Mutating a minibinder against the sensor kinase CqsS

The target is the CAI-1 autoinducer sensor kinase/phosphatase CqsS from Pseudomonadota.

Target sequence: MPPLQQKPQQVLVVDDNKSVGDAFAALLDKLGYQHELCDSPERALQKLLRRPYDALLLDLQMPGIDGAALARQLRNRRGPNRHVPIIGISAYTPEQLTADQRALFDNYLMKPVRLDALSSALAEVFPAKD

Starting binder sequence: SGGDSEEIKKLRQKAYDLEFEMVAFQLEGDVSSPEFKKAMKEYKDVHKQLYSLLLSPEERKEHEKELDKFDKYYIKAAASQ

A model of the two together, with the target as the first chain:
């Protein structure tokens, strides 16, 4: 029974607003990805240090500068997600970030997030075959 | 946060609600409707207010210019239908 036992790619969503998190969950469901929602960078880091994910959607405009800091902490620690693809999501242009901060992200999406843009960004960081 | 005025908190919540609503339109495949266009306009108006409250004048102008490009994307996507 291989098809139903194959694990779909799993995406961790980090966004402190329930409505926005639910919106991302609905988009990911439409695209056929599994997901978990997390409402804080601290809880996200705990999950990321304990088990692998296939991609991380990270809201850069959470209170404080937590999104870029989370990405940096993840890259600097040993763990199953040190090299996980990270897609930054923001209502603000990437020019608000330094070049070093932008380098932490494998892709960047402006809000409001379009279904086709999310699909393309995920396909770019982990193609469906591999 | 501890520094946000009541106005900023209301605007942030409205922005979140509109973001969710716009995703719902996309999931139904309905991005050409008057309702979607109204939601997009409200989303842009809310963010322009937030930008004016939270950003320098130069940053505000840059962000508002990017916001004004968003409905061109949706108009183009609808026309390809």
């Amino acid at each position: 029974m291989p098809p139903l036992q194959q694990k779909p790619q799993q995406v961790l969503v980090v966004d402190d607003n329930k409505s926005v998190g639910d919106a991302f969950a609905a988009l990911l469901d439409k695209l056929g990805y599994q997901h978990e929602l997390c409402d804080s960078p601290e809880r996200a880091l705990q999950k990321l240090l304990r088990r692998p994910y296939d991609a991380l959607l990270l809201d850069l405009q959470m209170p404080g500068i937590d999104g870029a800091a989370l990405a940096r902490q993840l890259r600097n620690r040993r763990g199953p997600n040190r090299h996980v693809p990270i897609i930054g999501i923001s209502a603000y242009t990437p020019e608000q970030l330094t070049a070093d901060q932008r380098a932490l992200f494998d892709n960047y999406l402006m809000k409001p997030v379009r279904l086709d843009a999310l699909s393309s960004a995920l396909a770019e960081v982990f193609p469906a075959k591999d | 946060s501890g520094g946000d005025s009541e106005e900023i908190k209301k605007l942030r919540q409205k922005a979140y609600d509109l973001e969710f609503e716009m995703v719902a339109f996309q999931l139904e495949g309905d991005v050409s409707s008057p309702e979607f266009k109204k939601a997009m306009k409200e989303y842009k108006d809310v963010h322009k207010q937030l930008y004016s409250l939270l950003l320098s004048p130069e940053e505000r102008k840059e962000h508002e210019k990017e916001l004004d490009k968003f409905d061109k994307y949706y108009i183009k996507a609808a026309a390809s239908q």

All structures and binding outcomes here are computed predictions, not measurements.

The first mutant carries E19->G and E66->A, and its predicted affinity falls below that of the starting binder, which remains the current lead. In the lead, E19 on helix 1 lies against the target's V20 and K111 and forms a salt bridge with that lysine, while E66 on helix 3 only grazes the target's T93. The mutant cannot be placed reliably. Glycine gives up the charge pair and favors helices poorly, a plausible cause, though the mutations are not separated.

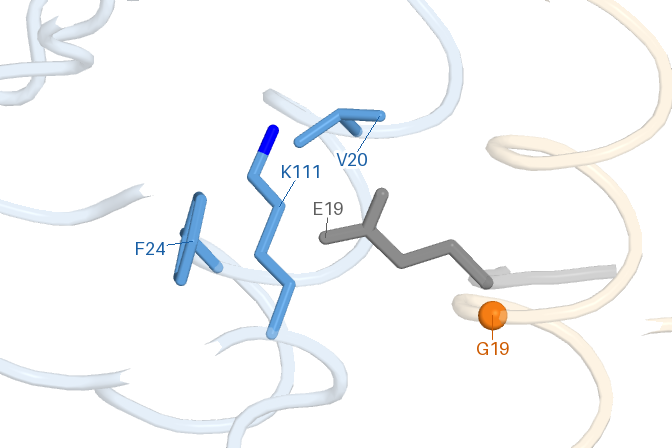
E19->G laid onto the earlier pose near the target's V20, F24 and K111, with the old side chain gray, the new one orange and target residues blue. Only one of the repeated predictions is pictured each time, with dashes for its possible hydrogen bonds; the text counts only contacts that most of the models share.

For Q26->Y, the prediction is weaker binding than the lead. Q26, on helix 1, hydrogen-bonds to the backbone of the target's V113 and L115 and rests against its R114. The mutant has no dependable pose. Glutamine's amide can both donate and accept hydrogen bonds, a pairing with exposed backbone that tyrosine probably cannot reproduce.

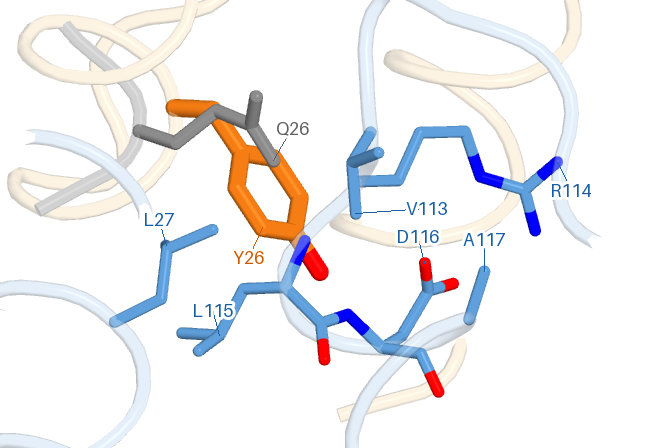
Q26->Y laid onto the earlier pose beside the target's V113, R114 and L115.

One would expect E19->Y to bind more weakly than the lead. Its placement is uncertain, so the new contacts are unknown. This time position 19 changes alone, and the result suggests that a large neutral ring is no substitute for a carboxylate beside the target's K111.

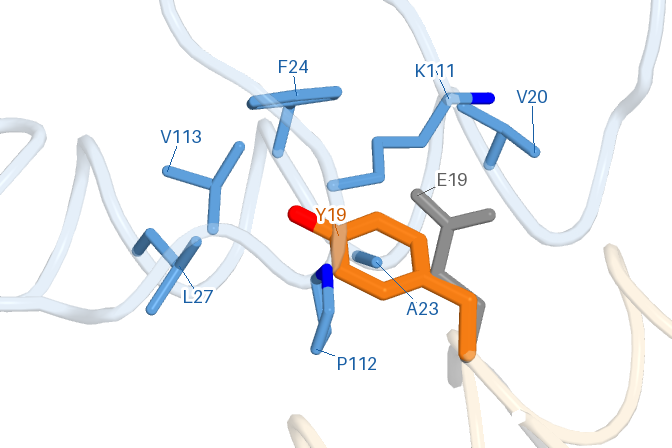
E19->Y with the target's V20, F24, K111 and P112.

Should the binder carry E59->A and H63->N, both on helix 3, its predicted affinity rises sharply, and this mutant becomes the current lead. Position 59 only brushes the target's Q96, before and after. N63 keeps histidine's contacts with the target's Y92 and T93, including the hydrogen bond to the T93 backbone, but no longer leans on Q96. A smaller polar group may fit this loop better, and alanine may steady the helix, but neither mutation can be credited alone.

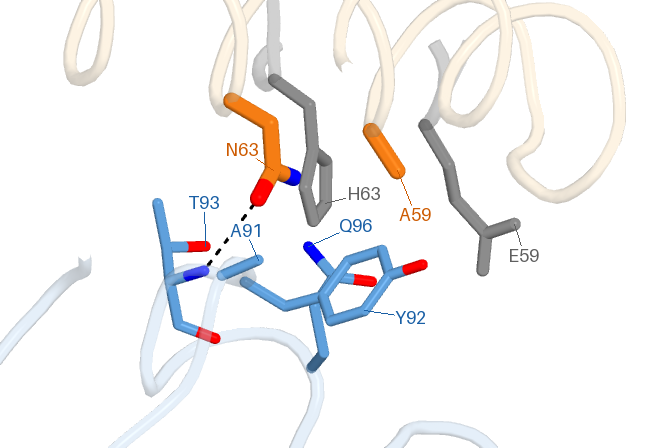
H63->N and E59->A with the target's Y92, T93 and Q96.

With Y16->R, predicted binding is about unchanged, so the lead stands. On helix 1, tyrosine lies against the target's N17 and V20. Arginine keeps N17, loses V20 and makes a salt bridge with the target's D16, while the binder's L27 loses touch with the target's K30. The new charge pair may simply offset the lost packing.

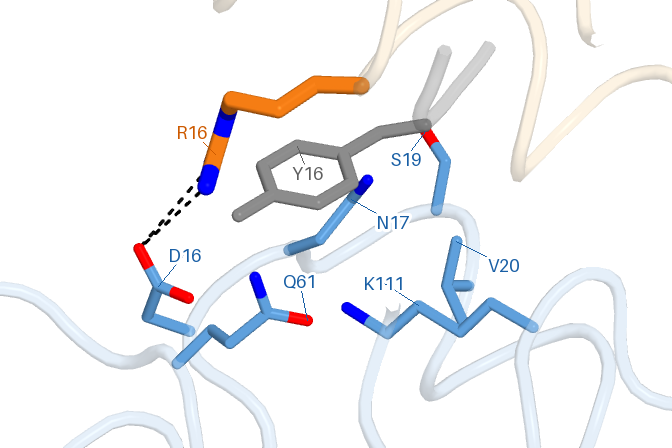
Y16->R with the target's D16, N17 and V20.

One would expect the mutant with L27->F and L67->Y to bind far more weakly than the lead. The binder's L27, on helix 1, sits against the target's A26 and K30, and L67, on helix 3, only skims the target's K111 and P112. No trustworthy pose emerges. Either ring could crowd the interface, and this pair cannot tell us which.

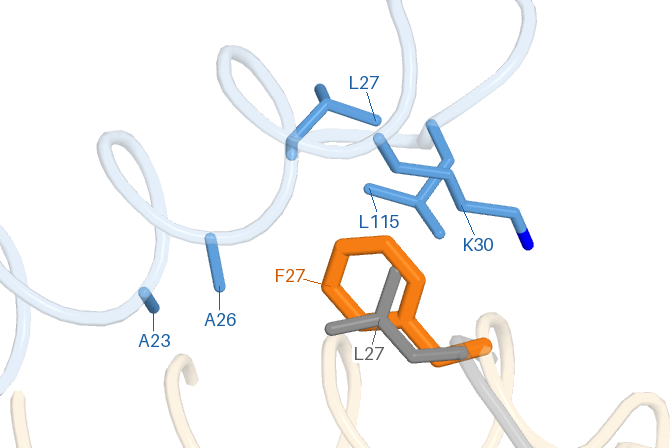
L27->F with the target's A23, A26, L27 and K30.

Should the binder carry Y73->F, its predicted affinity holds steady, and the lead is kept. This helix 3 ring rests on the target's R114 either way. Removing the hydroxyl removes a hydrogen bond to the target's D116, which apparently contributes little.

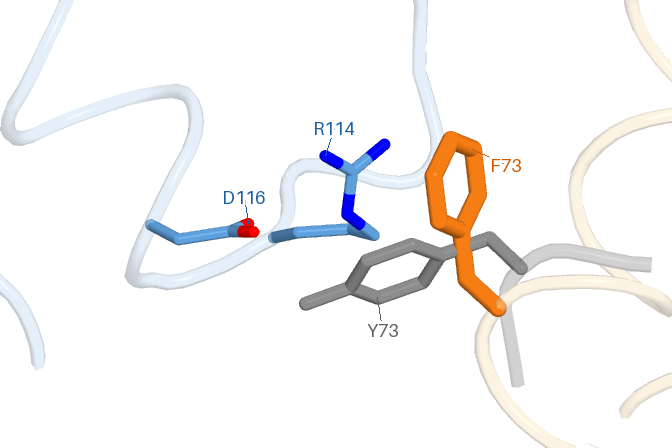
Y73->F with the target's R114 and D116.

For Q26->Y together with L54->M, the call is weaker predicted binding than the lead. Y26 rests on the target's L115, without glutamine's backbone hydrogen bonds or its contact with R114. M54, on helix 2, grazes the target's Y92 as leucine did, and also its M62. The binder's Y43 and E66 lose contact with the target's K111 and M110, respectively. Since Q26->Y was also unfavorable alone, the missing hydrogen bonds are the likeliest cause.

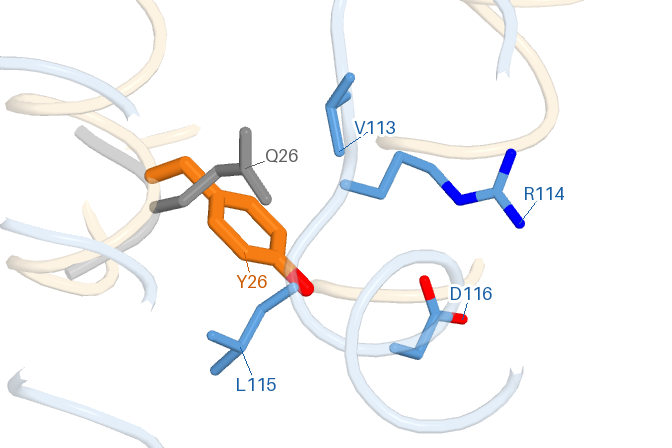
Q26->Y with the target's V113, R114 and L115.

One would expect Y16->N with E19->R to bind much more weakly than the lead. The mutant cannot be positioned with any certainty. Asparagine offers less surface to the target's N17 and V20, and arginine puts a positive charge where glutamate paired with the target's K111. Repulsion is plausible, although Y16->N may contribute. Every mutant lacking E19 has fared worse, which points to the salt bridge.

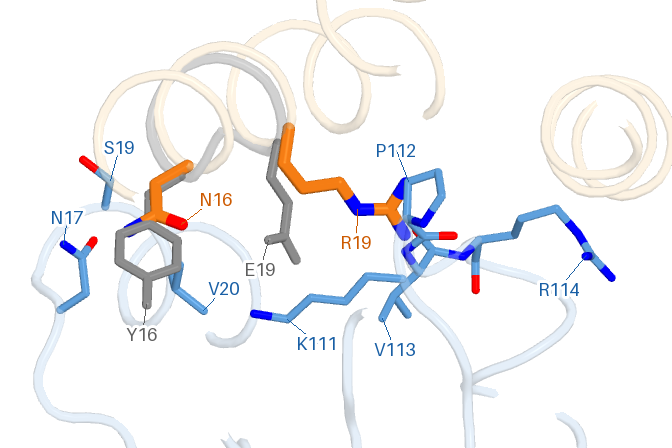
Y16->N and E19->R laid onto the earlier pose near the target's N17, V20 and K111.

Should the binder carry H47->Q, its predicted affinity rises, and this mutant becomes the current lead. Histidine and glutamine at this helix 2 position both make only glancing contact with the target's A91, and the binder's Y43 loses its contact with the target's K111. The contacts do not explain the gain.

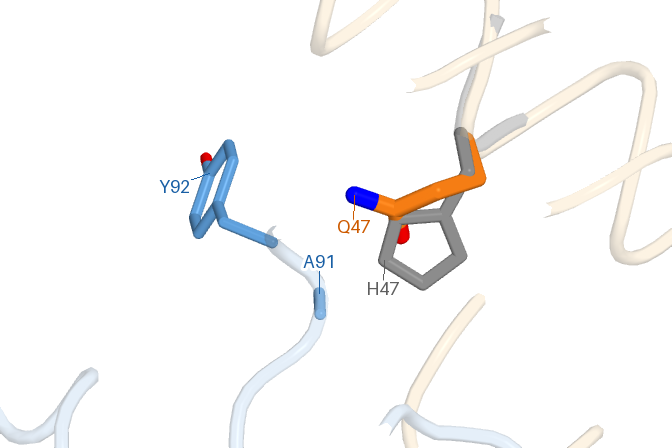
H47->Q with the target's A91 and Y92.

For L67->Y alone, the prediction is far weaker binding than the lead. Leucine merely skims the target's M110, K111 and P112, whereas tyrosine presses on M110 and K111 and hydrogen-bonds to the K111 backbone. The binder shifts, however. Its Y43 and Y74 gain contacts with the target's K111 and L109, but its E66 leaves the target's M110, and its F70 leaves K111 and P112. The ring seems to displace packing worth more than it adds, which could also account for the earlier result with L27->F.

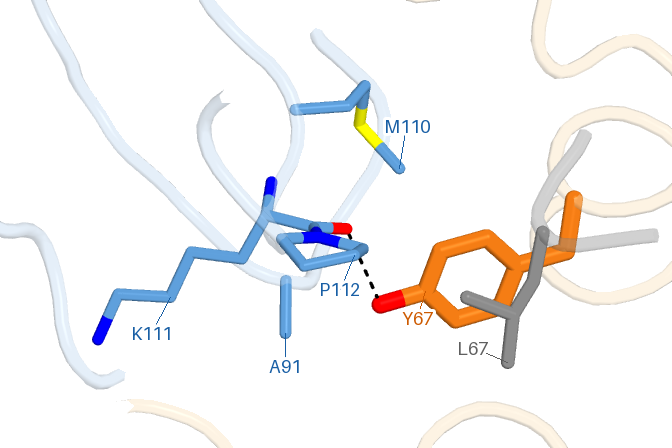
L67->Y with the target's M110, K111 and P112.

One would expect Y74->F to bind more tightly, and it becomes the current lead. Tyrosine at this helix 3 position lies against the target's R114. Phenylalanine keeps that contact and also reaches the target's P112. Without the hydroxyl, the ring can probably settle more easily against the nonpolar proline.

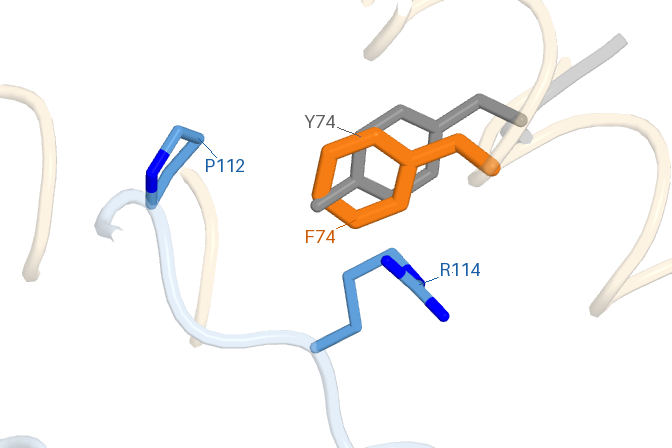
Y74->F with the target's P112 and R114.

Should the binder carry E28->D, its predicted affinity stays about level, and the lead is unchanged. Neither side chain at this helix 1 position makes lasting contact with the target, and the charge is conserved, so little effect is unsurprising.

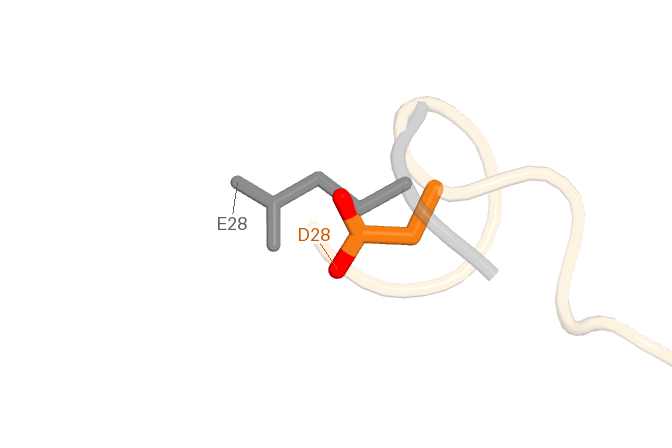
E28->D, with no target residue close enough to be drawn.

With E62->K, predicted binding is about the same, and the lead stays. E62, on helix 3, lies against the target's like-charged E95 and hydrogen-bonds to its Q96. Lysine only brushes the target's T93 and makes no salt bridge. Relief from repulsion may be balanced by the lost contacts.

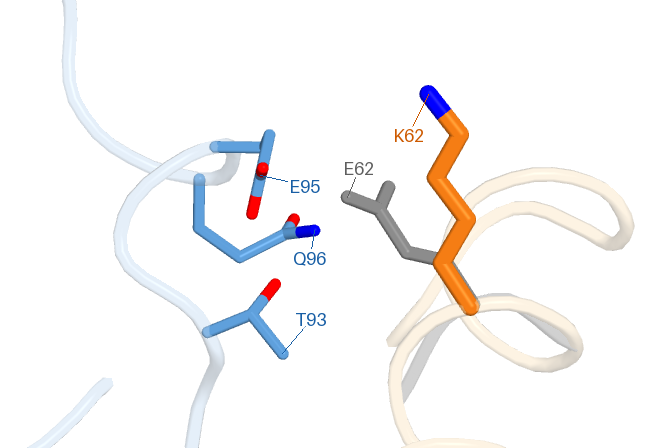
E62->K with the target's T93, E95 and Q96.

One would expect Q47->Y with E62->R to bind more weakly than the lead. Y47 sits more fully on the target's A91, and R62 hydrogen-bonds to the target's T93 and Q96 while lying against E95. The binder's Y43 and N63 also gain packing on the target's K111 and T93. On helix 1, though, Q13 loses its hydrogen bond to the target's N17, and F20 leaves the target's D22 and A23. Those losses may outweigh the gains, but neither mutation can be singled out.

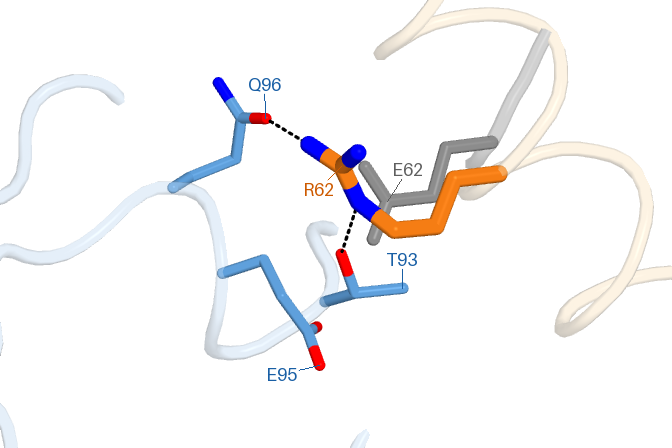
E62->R with the target's T93, E95 and Q96.

Should the binder carry V23->L, its predicted affinity is essentially unchanged, so the lead holds. On helix 1, valine meets the target's A23 and L27, whereas leucine meets its A23 and F24. The binder's Y43 regains the target's K111, but its Q13, Y16 and F20 lose contacts with the target's N17, V20 and D22, respectively. This nonpolar patch seems to accept either side chain, with contacts traded for no net benefit.

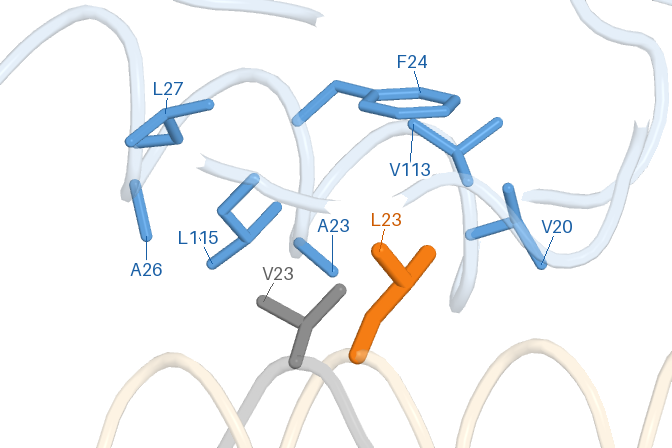
V23->L with the target's A23, F24 and L27.

For D17->G, the prediction is binding on a par with the lead, which is retained. Glycine drops the hydrogen bond from this helix 1 position to the target's S19, and the bond between the binder's Q13 and the target's N17 goes too. Both seem dispensable, perhaps because water can satisfy these polar groups equally well.

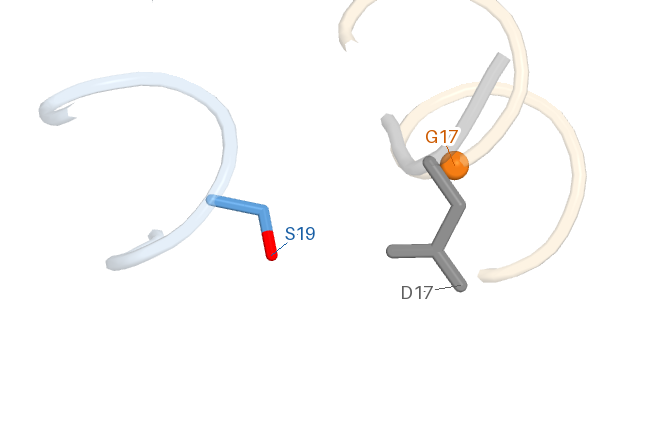
D17->G with the target's S19.

One would expect L54->M alone to bind about as tightly as the lead, which stays in place. Both side chains only graze the target's Y92, and the binder's E62 loses its hydrogen bond to the target's Q96 at no evident cost. This supports the reading that Q26->Y caused the decline when the two were combined.

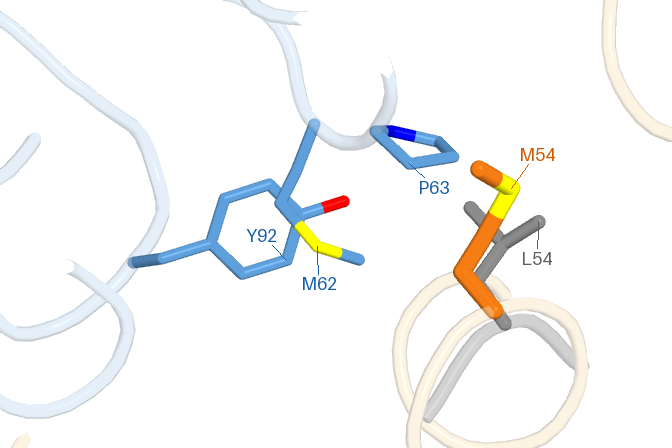
L54->M with the target's M62 and Y92.

Should the binder carry N63->F, its predicted affinity falls steeply below the lead's. Phenylalanine still lies against the target's Y92 but loses the hydrogen bond to its T93 backbone, and the binder's E62 moves off the target's E95. Histidine and asparagine both made that bond, suggesting that this site needs a polar partner and suits a bulky nonpolar ring poorly.

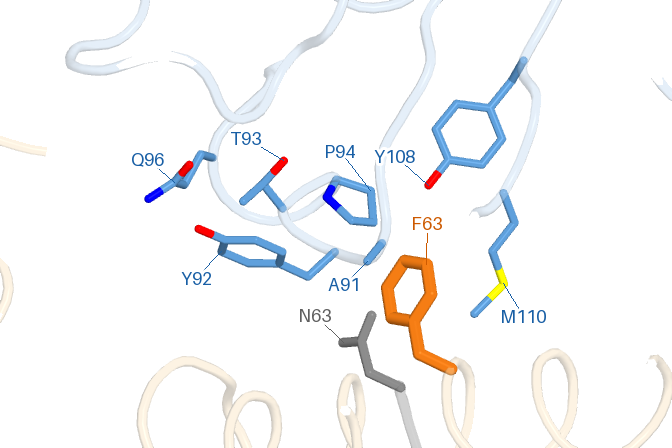
N63->F with the target's Y92, T93 and Q96.

The best design overall carries H47->Q, E59->A, H63->N and Y74->F. It is predicted to bind far better than the starting binder, and its interface is modelled with confidence.

Final binder sequence: SGGDSEEIKKLRQKAYDLEFEMVAFQLEGDVSSPEFKKAMKEYKDVQKQLYSLLLSPEARKENEKELDKFDKYFIKAAASQ

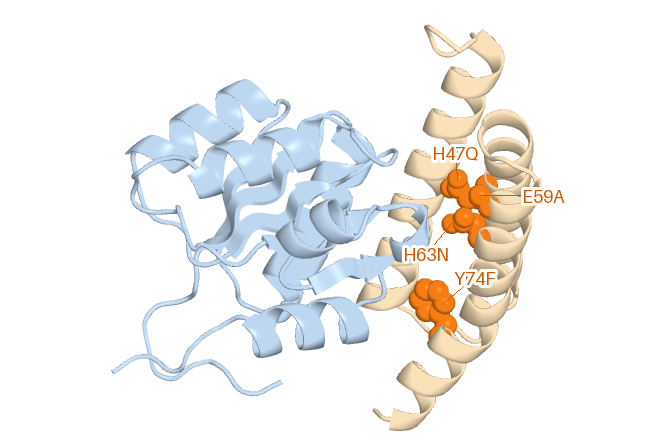
The whole final complex, with the target pale blue, the binder pale orange and the side chains that differ from the start as orange spheres.

The predictions favor a binder with well-placed polar anchors: glutamate at 19 for the target's K111, glutamine at 26 for the backbone of its V113 and L115, and a compact hydrogen-bonding residue such as asparagine at 63 for its T93 backbone. They favor glutamine over histidine at binder position 47, for unclear reasons, and alanine at 59 only as tested alongside N63.

Around these anchors, the predictions favor nonpolar packing. Binder F70, F74 and an aromatic ring at 73 cover the target's stretch from M110 to R114, with phenylalanine preferred over tyrosine at 74. Binder F20, valine or leucine at 23, and L27 meet the target helix running from S19 to K30. Binder M22, M40 and Y43 on the target's P112, and Y51 and L55 on its Y92, complete the modelled core, though they, like F20 and F70, are never mutated.

Binder positions 16, 17, 28, 54 and 62 each tolerate the single substitution tried, without predicted gain. The changes to avoid are removing the acid at 19, putting tyrosine at 26 or 67, and putting phenylalanine at 63, since extra bulk appears unhelpful when it costs an anchor or displaces existing packing.